A surface that mixes oily side chains with charged ones poses a chemical problem: a binder must cover the nonpolar parts closely without stranding a charge away from water. Here the surface belongs to thioredoxin from Thermoplasmata, and the binder is an antibody Fv. All structures and binding effects described come from computer prediction, not from experiment.

Target: MNEGSTIPELTDEGFEDFLKERDLVIVDFWGPACAPCKMIAPVLEQLASEMRDKVTFAKMDVTKNMKTSMELGIRSIPTLAFYRKGKLVKMKAGFMPKPRLIAEIREIS

Starting design: VH: QVQLQESGPGLVKPSQTLSLTCTVSGGSISDKDYAWSWIRQPPGKGLEWIGVIYHKGITDYSPSLKSRVSISWDTSKNQFSLKLSSVTPADTAVYYCARTSDGDSGYYFDYWGQGTMVTVSS VL: QSALTQPPSVSGTPGQSVTISCAGANNDVGGYYIVSWYQQLPGTAPKLMIYKVSTRPSGIPDRFSGSKSGNTASLTISGLQAEDEADYYCASLGDDSAAVFGTGTKLTVL

Backbone model:
Amino acid sequence: MNEGSTIPELTDEGFEDFLKERDLVIVDFWGPACAPCKMIAPVLEQLASEMRDKVTFAKMDVTKNMKTSMELGIRSIPTLAFYRKGKLVKMKAGFMPKPRLIAEIREIS
Amino acid sequence: QVQLQESGPGLVKPSQTLSLTCTVSGGSISDKDYAWSWIRQPPGKGLEWIGVIYHKGITDYSPSLKSRVSISWDTSKNQFSLKLSSVTPADTAVYYCARTSDGDSGYYFDYWGQGTMVTVSS
Amino acid sequence: QSALTQPPSVSGTPGQSVTISCAGANNDVGGYYIVSWYQQLPGTAPKLMIYKVSTRPSGIPDRFSGSKSGNTASLTISGLQAEDEADYYCASLGDDSAAVFGTGTKLTVL
Repeated sequence: MNEGSTIPELTDEGFEDFLKERDLVIVDFWGPACAPCKMIAPVLEQLASEMRDKVTFAKMDVTKNMKTSMELGIRSIPTLAFYRKGKLVKMKAGFMPKPRLIAEIREIS
Repeated sequence: QVQLQESGPGLVKPSQTLSLTCTVSGGSISDKDYAWSWIRQPPGKGLEWIGVIYHKGITDYSPSLKSRVSISWDTSKNQFSLKLSSVTPADTAVYYCARTSDGDSGYYFDYWGQGTMVTVSS
Repeated sequence: QSALTQPPSVSGTPGQSVTISCAGANNDVGGYYIVSWYQQLPGTAPKLMIYKVSTRPSGIPDRFSGSKSGNTASLTISGLQAEDEADYYCASLGDDSAAVFGTGTKLTVL
């Protein structure tokens, strides 16, 4: 896969199947009128390229996919949800810089 | 209370590697809630962030210096260090180490060392 | 190159309020929403005055306040005192998630 690929957009319907096919997935719950979502997006694109053999990134628009965000209890965006083998292991709300995100990934690897 | 102290040579010749150490007391550098930065200030000029080291040894660097800089640590001595290679007189500055707090708010630097002047001259 | 522009100098008399601006070149909505401010007295290390745009650390007088409007953050010093004469720097994250300091402002108290 070439560097700079767009992170796949998930929907409520495909969410569980996407997760169970992969070992480590980070899902960015975002929305269109969200400045900190725009700030974290380039960090996620960089890491998706740099760590493509270790972690899969995906994103979900909470304004169009309310079932998943409601079931997870997401109250603010952006929220990153960390999954291992289809199981939620942690969630982190808000913007975080690249080294912090790498540290969070390594904690669960 | 956390305290930071820079140490290292005050004079470095051009083309050599500048090497500085920051000794931290009153707290552990491996505390996962904090990171540790180097920041410099050329005489009469503004502050410039150089880079940061996070727990587990994860680093990030200023894009303008990335090719010449490395930050490392020795958790047994509670120290972290800066190496800046191929220095020129433009690298003359006061060098500060600082504790870096982050979270959902970006970086801020709440404890600073007193600074150490490094002159690059032949 | 720094993307955070501050006025090179500001001045005021004791008791007045002064405002120091910190403007980012990034015109995306909220691109510089996390700002911190530092005071540097002559010959000393910088001191954190404000973080998270408007939060004061313990021990910082309430006459120092921070705010943000659009792409501009502001540090306001009310009840100006002679001891406030210093250089002031803002800091934020840049587009590449690296820390960036503003260009600095010399505050003179007349």

HC and LC mark the binder's heavy and light chains, each numbered sequentially; residues without a prefix are the target's. The starting design, which has no reliable pose on the target, is the first working design.

## Trial 1

HC D102E lengthens an acidic CDR-H3 residue with no established contacts. Does predicted binding go down? Yes, it does. The variant has no dependable pose either, so contacts cannot say why.

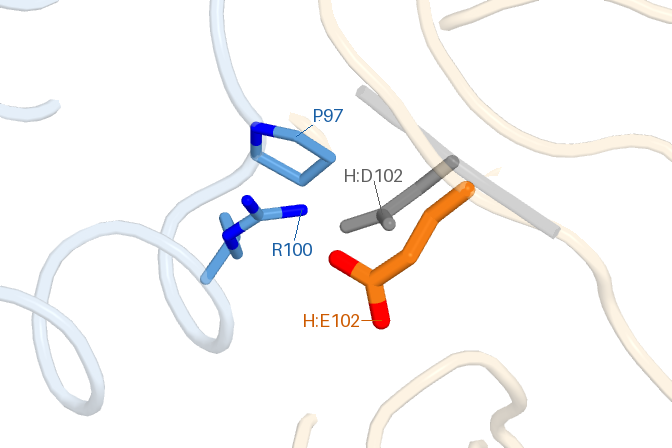
HC D102E near P97 and R100, with the old side chain gray, the new one orange and target residues blue. The close-ups each come from a single predicted structure, whose polar contacts are dashed; the discussion ignores those that don't recur across predictions.

## Trial 2

HC D60L removes a charge from CDR-H2 and LC S97G a hydroxyl from CDR-L3, neither with a known partner. What do they do to binding? Together they weaken it in the model. The pose stays uncertain, and their effects cannot be separated.

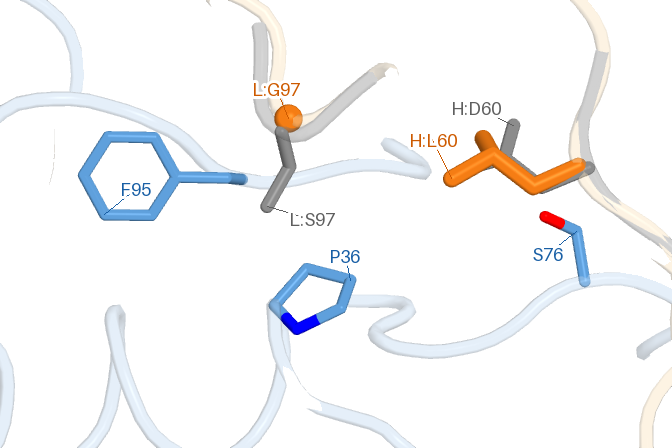
HC D60L and LC S97G with P36, S76 and F95, the old binder overlaid on the new pose.

## Trial 3

HC H55F puts a nonpolar ring in CDR-H2, where histidine has no defined contact. Is binding enhanced? No, it is predicted to diminish. The phenylalanine finds no reliable surface to rest against.

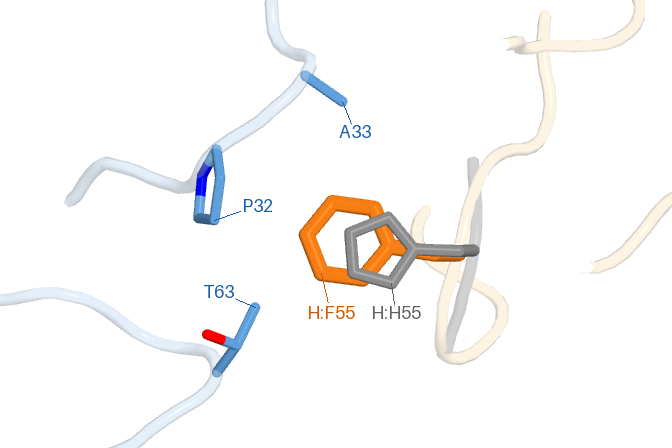
HC H55F with P32, A33 and T63, the old binder overlaid on the new pose.

## Trial 4

HC D102L makes a CDR-H3 acid hydrophobic, and LC L93V shortens a CDR-L3 side chain; neither original has a settled partner. Is the prediction better, worse or a tie? Worse. No clear interface forms, and either substitution could be responsible.

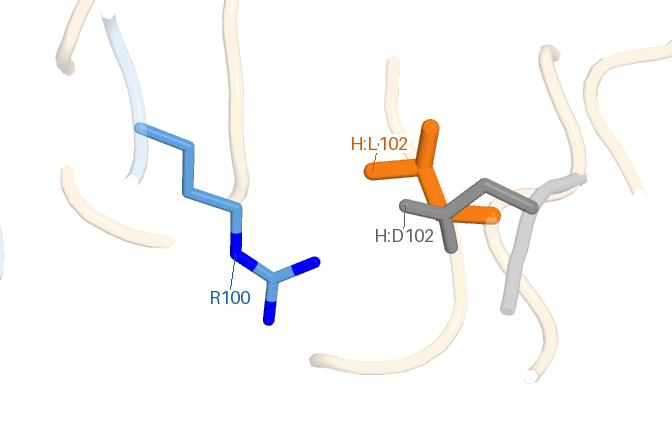
HC D102L with R100, the old binder overlaid on the new pose.

## Trial 5

HC D104V replaces another CDR-H3 acid that lacks defined contacts. How well is this variant expected to bind? Probably less well than the working design. The added nonpolar surface brings no trustworthy pose.

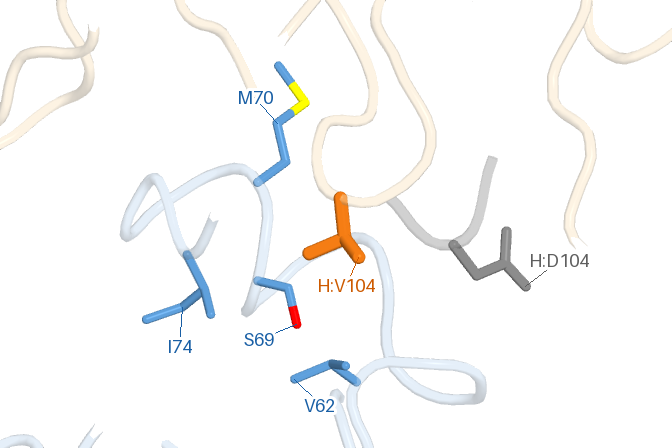
HC D104V with V62, S69, M70 and I74, the old binder overlaid on the new pose.

## Trial 6

HC Y54K in CDR-H2 and LC D95Q in CDR-L3 make the binder more positive, at positions with no known contacts. Does modelled binding fall? Yes, it falls. The placement remains unresolved, and neither substitution can be singled out.

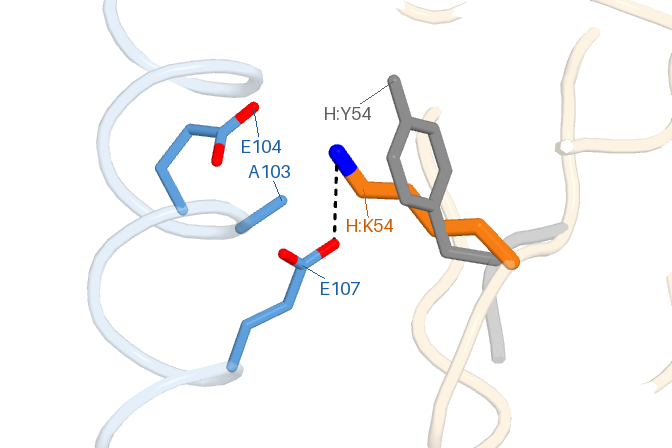
HC Y54K with A103, E104 and E107, the old binder overlaid on the new pose.

## Trial 7

HC H55S exchanges the still unpartnered histidine for a small polar residue. What happens to binding? It is predicted to weaken. As with phenylalanine, there is no dependable interface to explain the loss.

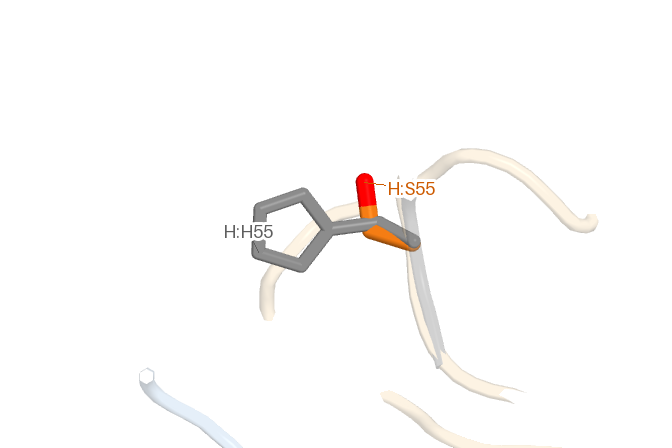
HC H55S with no target residue close enough to draw, the old binder overlaid on the new pose.

## Trial 8

HC D60K reverses a CDR-H2 charge that has no identified partner. Does it improve computed binding? No, it reduces it. The lysine forms no salt bridge that can be trusted.

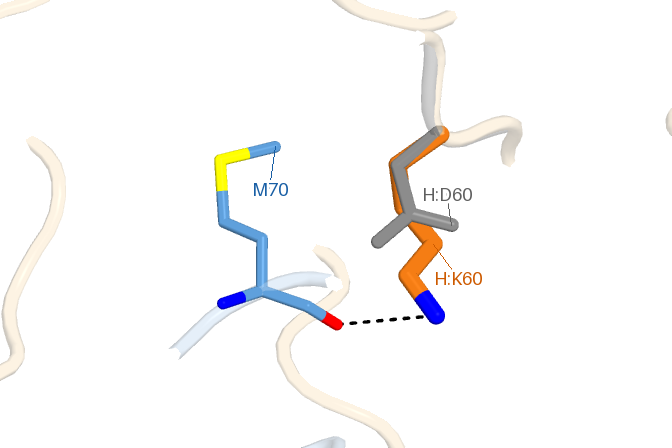
HC D60K with M70, the old binder overlaid on the new pose.

## Trial 9

HC Y54D trades the tyrosine, with no firm contacts, for a short acid. Does the variant win, lose or draw? It loses in the prediction, again without a clear pose. Both charges have now fared badly here, perhaps because the ring matters.

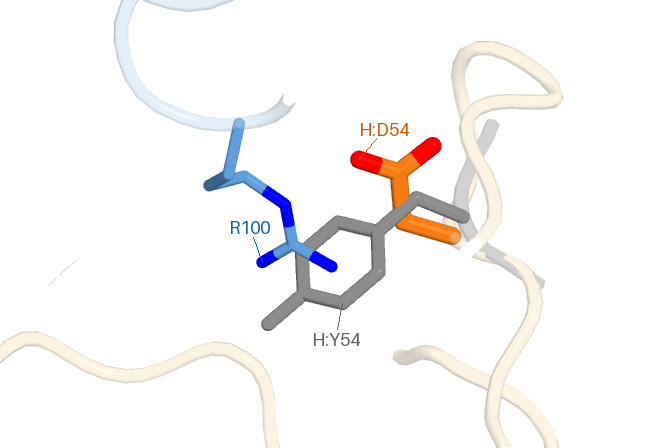
HC Y54D with R100, the old binder overlaid on the new pose.

## Trial 10

HC Y107E turns a CDR-H3 tyrosine with no assigned contacts into an acid. How does binding compare? It is probably poorer, according to the model. Losing aromatic surface may be the cost, but no reliable pose confirms this.

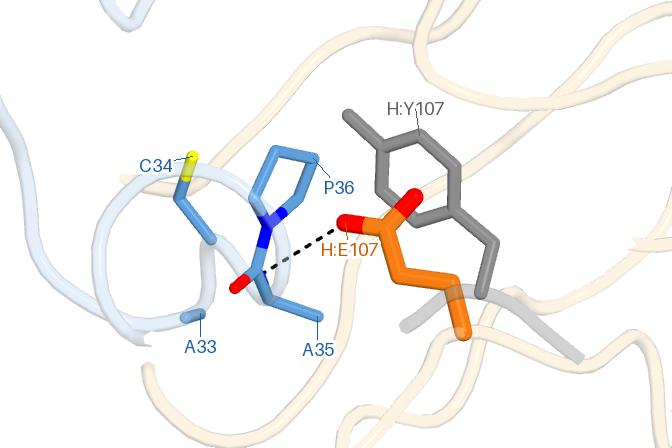
HC Y107E with A33, C34, A35 and P36, the old binder overlaid on the new pose.

## Trial 11

HC S105G removes a CDR-H3 side chain, and LC L93I moves a branch closer to the CDR-L3 backbone. Neither old residue has a defined contact. Does predicted binding go down? No, it goes up, and this pair becomes the working design.

A credible pose appears, with LC I93 lying against F95 in a target loop and HC G105 just grazing the same ring. Isoleucine may fit the ring better, while glycine may make room or let CDR-H3 bend. Neither is tested alone, so the gain belongs to the pair.

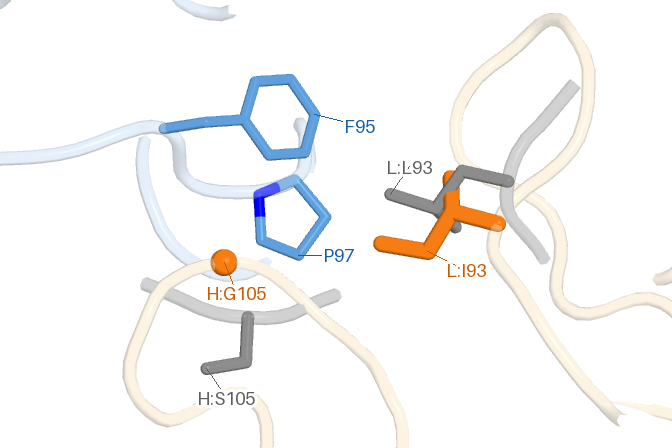
LC L93I and HC S105G with F95 and P97.

## Trial 12

HC Y54Q replaces a tyrosine that now rests on P99 and R100. What does it do to binding? It greatly weakens predicted binding, and the pose becomes unreliable. A broad ring suits the flat face of proline and the long arm of arginine, and glutamine probably cannot supply that surface. The earlier losses with lysine and aspartate are consistent with this.

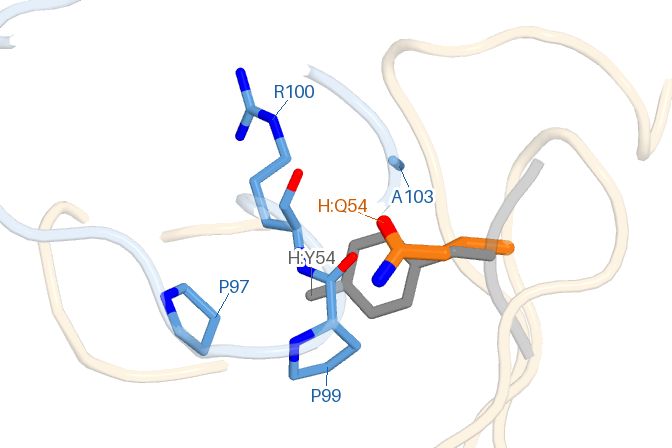
HC Y54Q with P97, P99, R100 and A103, the variant overlaid on the working design's pose.

## Trial 13

HC D104L alters an aspartate that makes no lasting contact with the target. Is binding enhanced? No, it is sharply diminished in the model, and the defined pose is lost. Contacts do not explain this. Since valine also fared poorly, aspartate may help shape CDR-H3 or suit a position exposed to water.

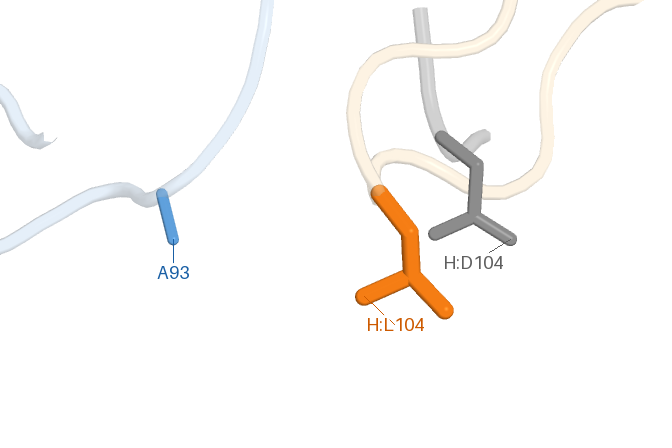
HC D104L with A93.

## Trial 14

HC D102E returns, now replacing an aspartate that touches P97 and forms a salt bridge with R100. Is the prediction better, worse or level? Far worse, with no dependable pose left. Glutamate keeps the charge but adds a methylene, so the pairing probably depends on reach as well. That reading also fits the earlier losses with glutamate and, less directly, leucine.

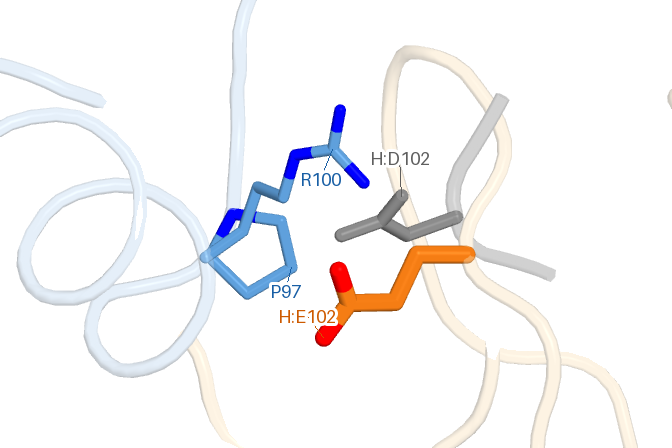
HC D102E with P97 and R100.

## Trial 15

HC I58V trims one carbon from a CDR-H2 residue nestled against P99, I102, A103 and R106 on a target helix. How well is it expected to bind? Probably far better than before, and it joins the working design.

Valine keeps all four contacts. In addition, HC H55 now meets E107, and HC K56 gains a backbone hydrogen bond with R106. The smaller side chain likely lets the whole loop sit more snugly on the helix.

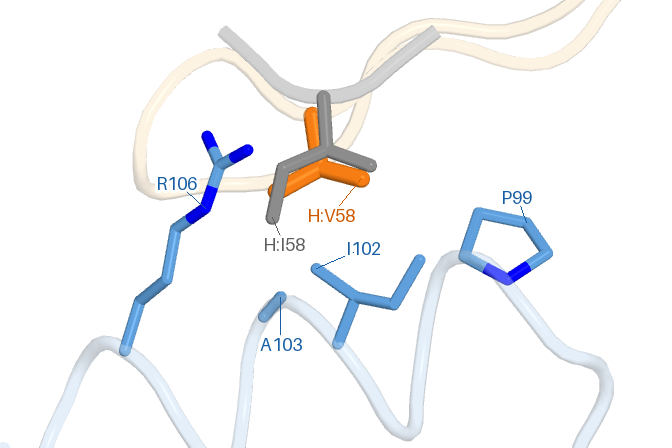
HC I58V with P99, I102, A103 and R106.

## Trial 16

HC H55F returns, with the histidine now lying on A103 and E107. Does modelled binding drop? No, it rises, and the substitution is kept.

Phenylalanine retains both contacts and adds E104, probably covering the alanine and the nonpolar stems of the two glutamates. HC K32 also comes near the like-charged K92, a possible cost that does not cancel the gain. The same substitution lost in trial 3, which suggests that the ring helps only once the loop is seated.

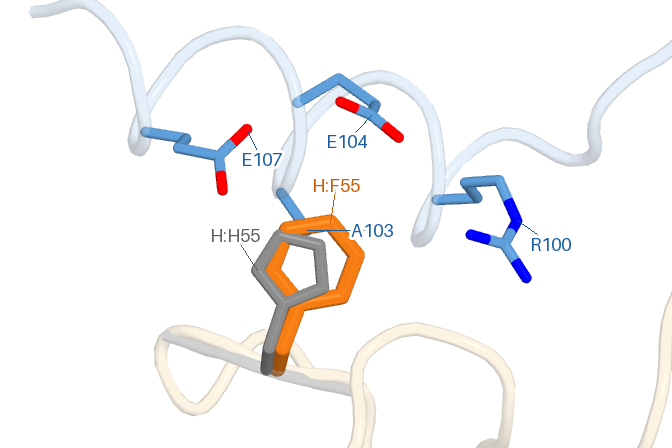
HC H55F with R100, A103, E104 and E107.

## The resulting design

The best design overall carries HC H55F, HC I58V, HC S105G and LC L93I. It is predicted to bind far better than the start, with a confidently modelled interface.

Final design: VH: QVQLQESGPGLVKPSQTLSLTCTVSGGSISDKDYAWSWIRQPPGKGLEWIGVIYFKGVTDYSPSLKSRVSISWDTSKNQFSLKLSSVTPADTAVYYCARTSDGDGGYYFDYWGQGTMVTVSS VL: QSALTQPPSVSGTPGQSVTISCAGANNDVGGYYIVSWYQQLPGTAPKLMIYKVSTRPSGIPDRFSGSKSGNTASLTISGLQAEDEADYYCASIGDDSAAVFGTGTKLTVL

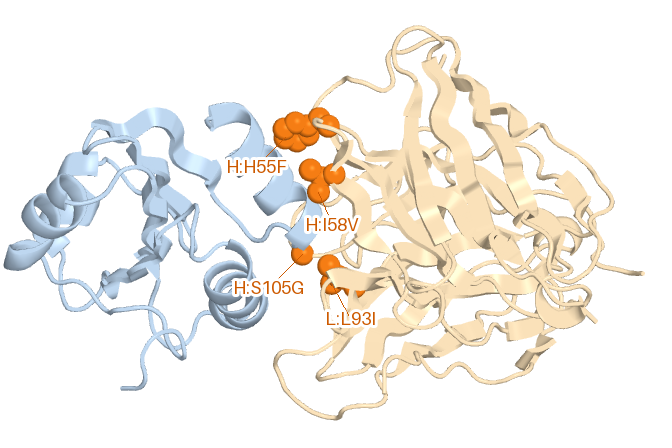
The final complex, target pale blue and binder pale orange, with side chains that differ from the start as orange spheres.

## What does this target want?

The predictions favor close nonpolar packing along the helix from P99 to E107: tyrosine at HC 54, phenylalanine at HC 55 once the loop is seated, and a compact valine at HC 58. At F95 they favor LC I93 together with glycine at HC 105. HC Y107 and LC S97 cover P97, HC D60 touches P99, and LC Y33, never varied, rests on A35 and M39.

Polar contacts complete the modelled fit. The short acid HC D102 pairs with R100 and HC K32 with E107, while hydrogen bonds link HC K56 to R106 and LC S97 to the K98 backbone.

The predictions argue against replacing the ring at HC 54 with a polar or charged side chain, lengthening HC D102, or making HC D104 hydrophobic, even though it has no steady target contact. Losses seen before a pose exists are weaker evidence, since a substitution can fare differently once its neighbors are in place.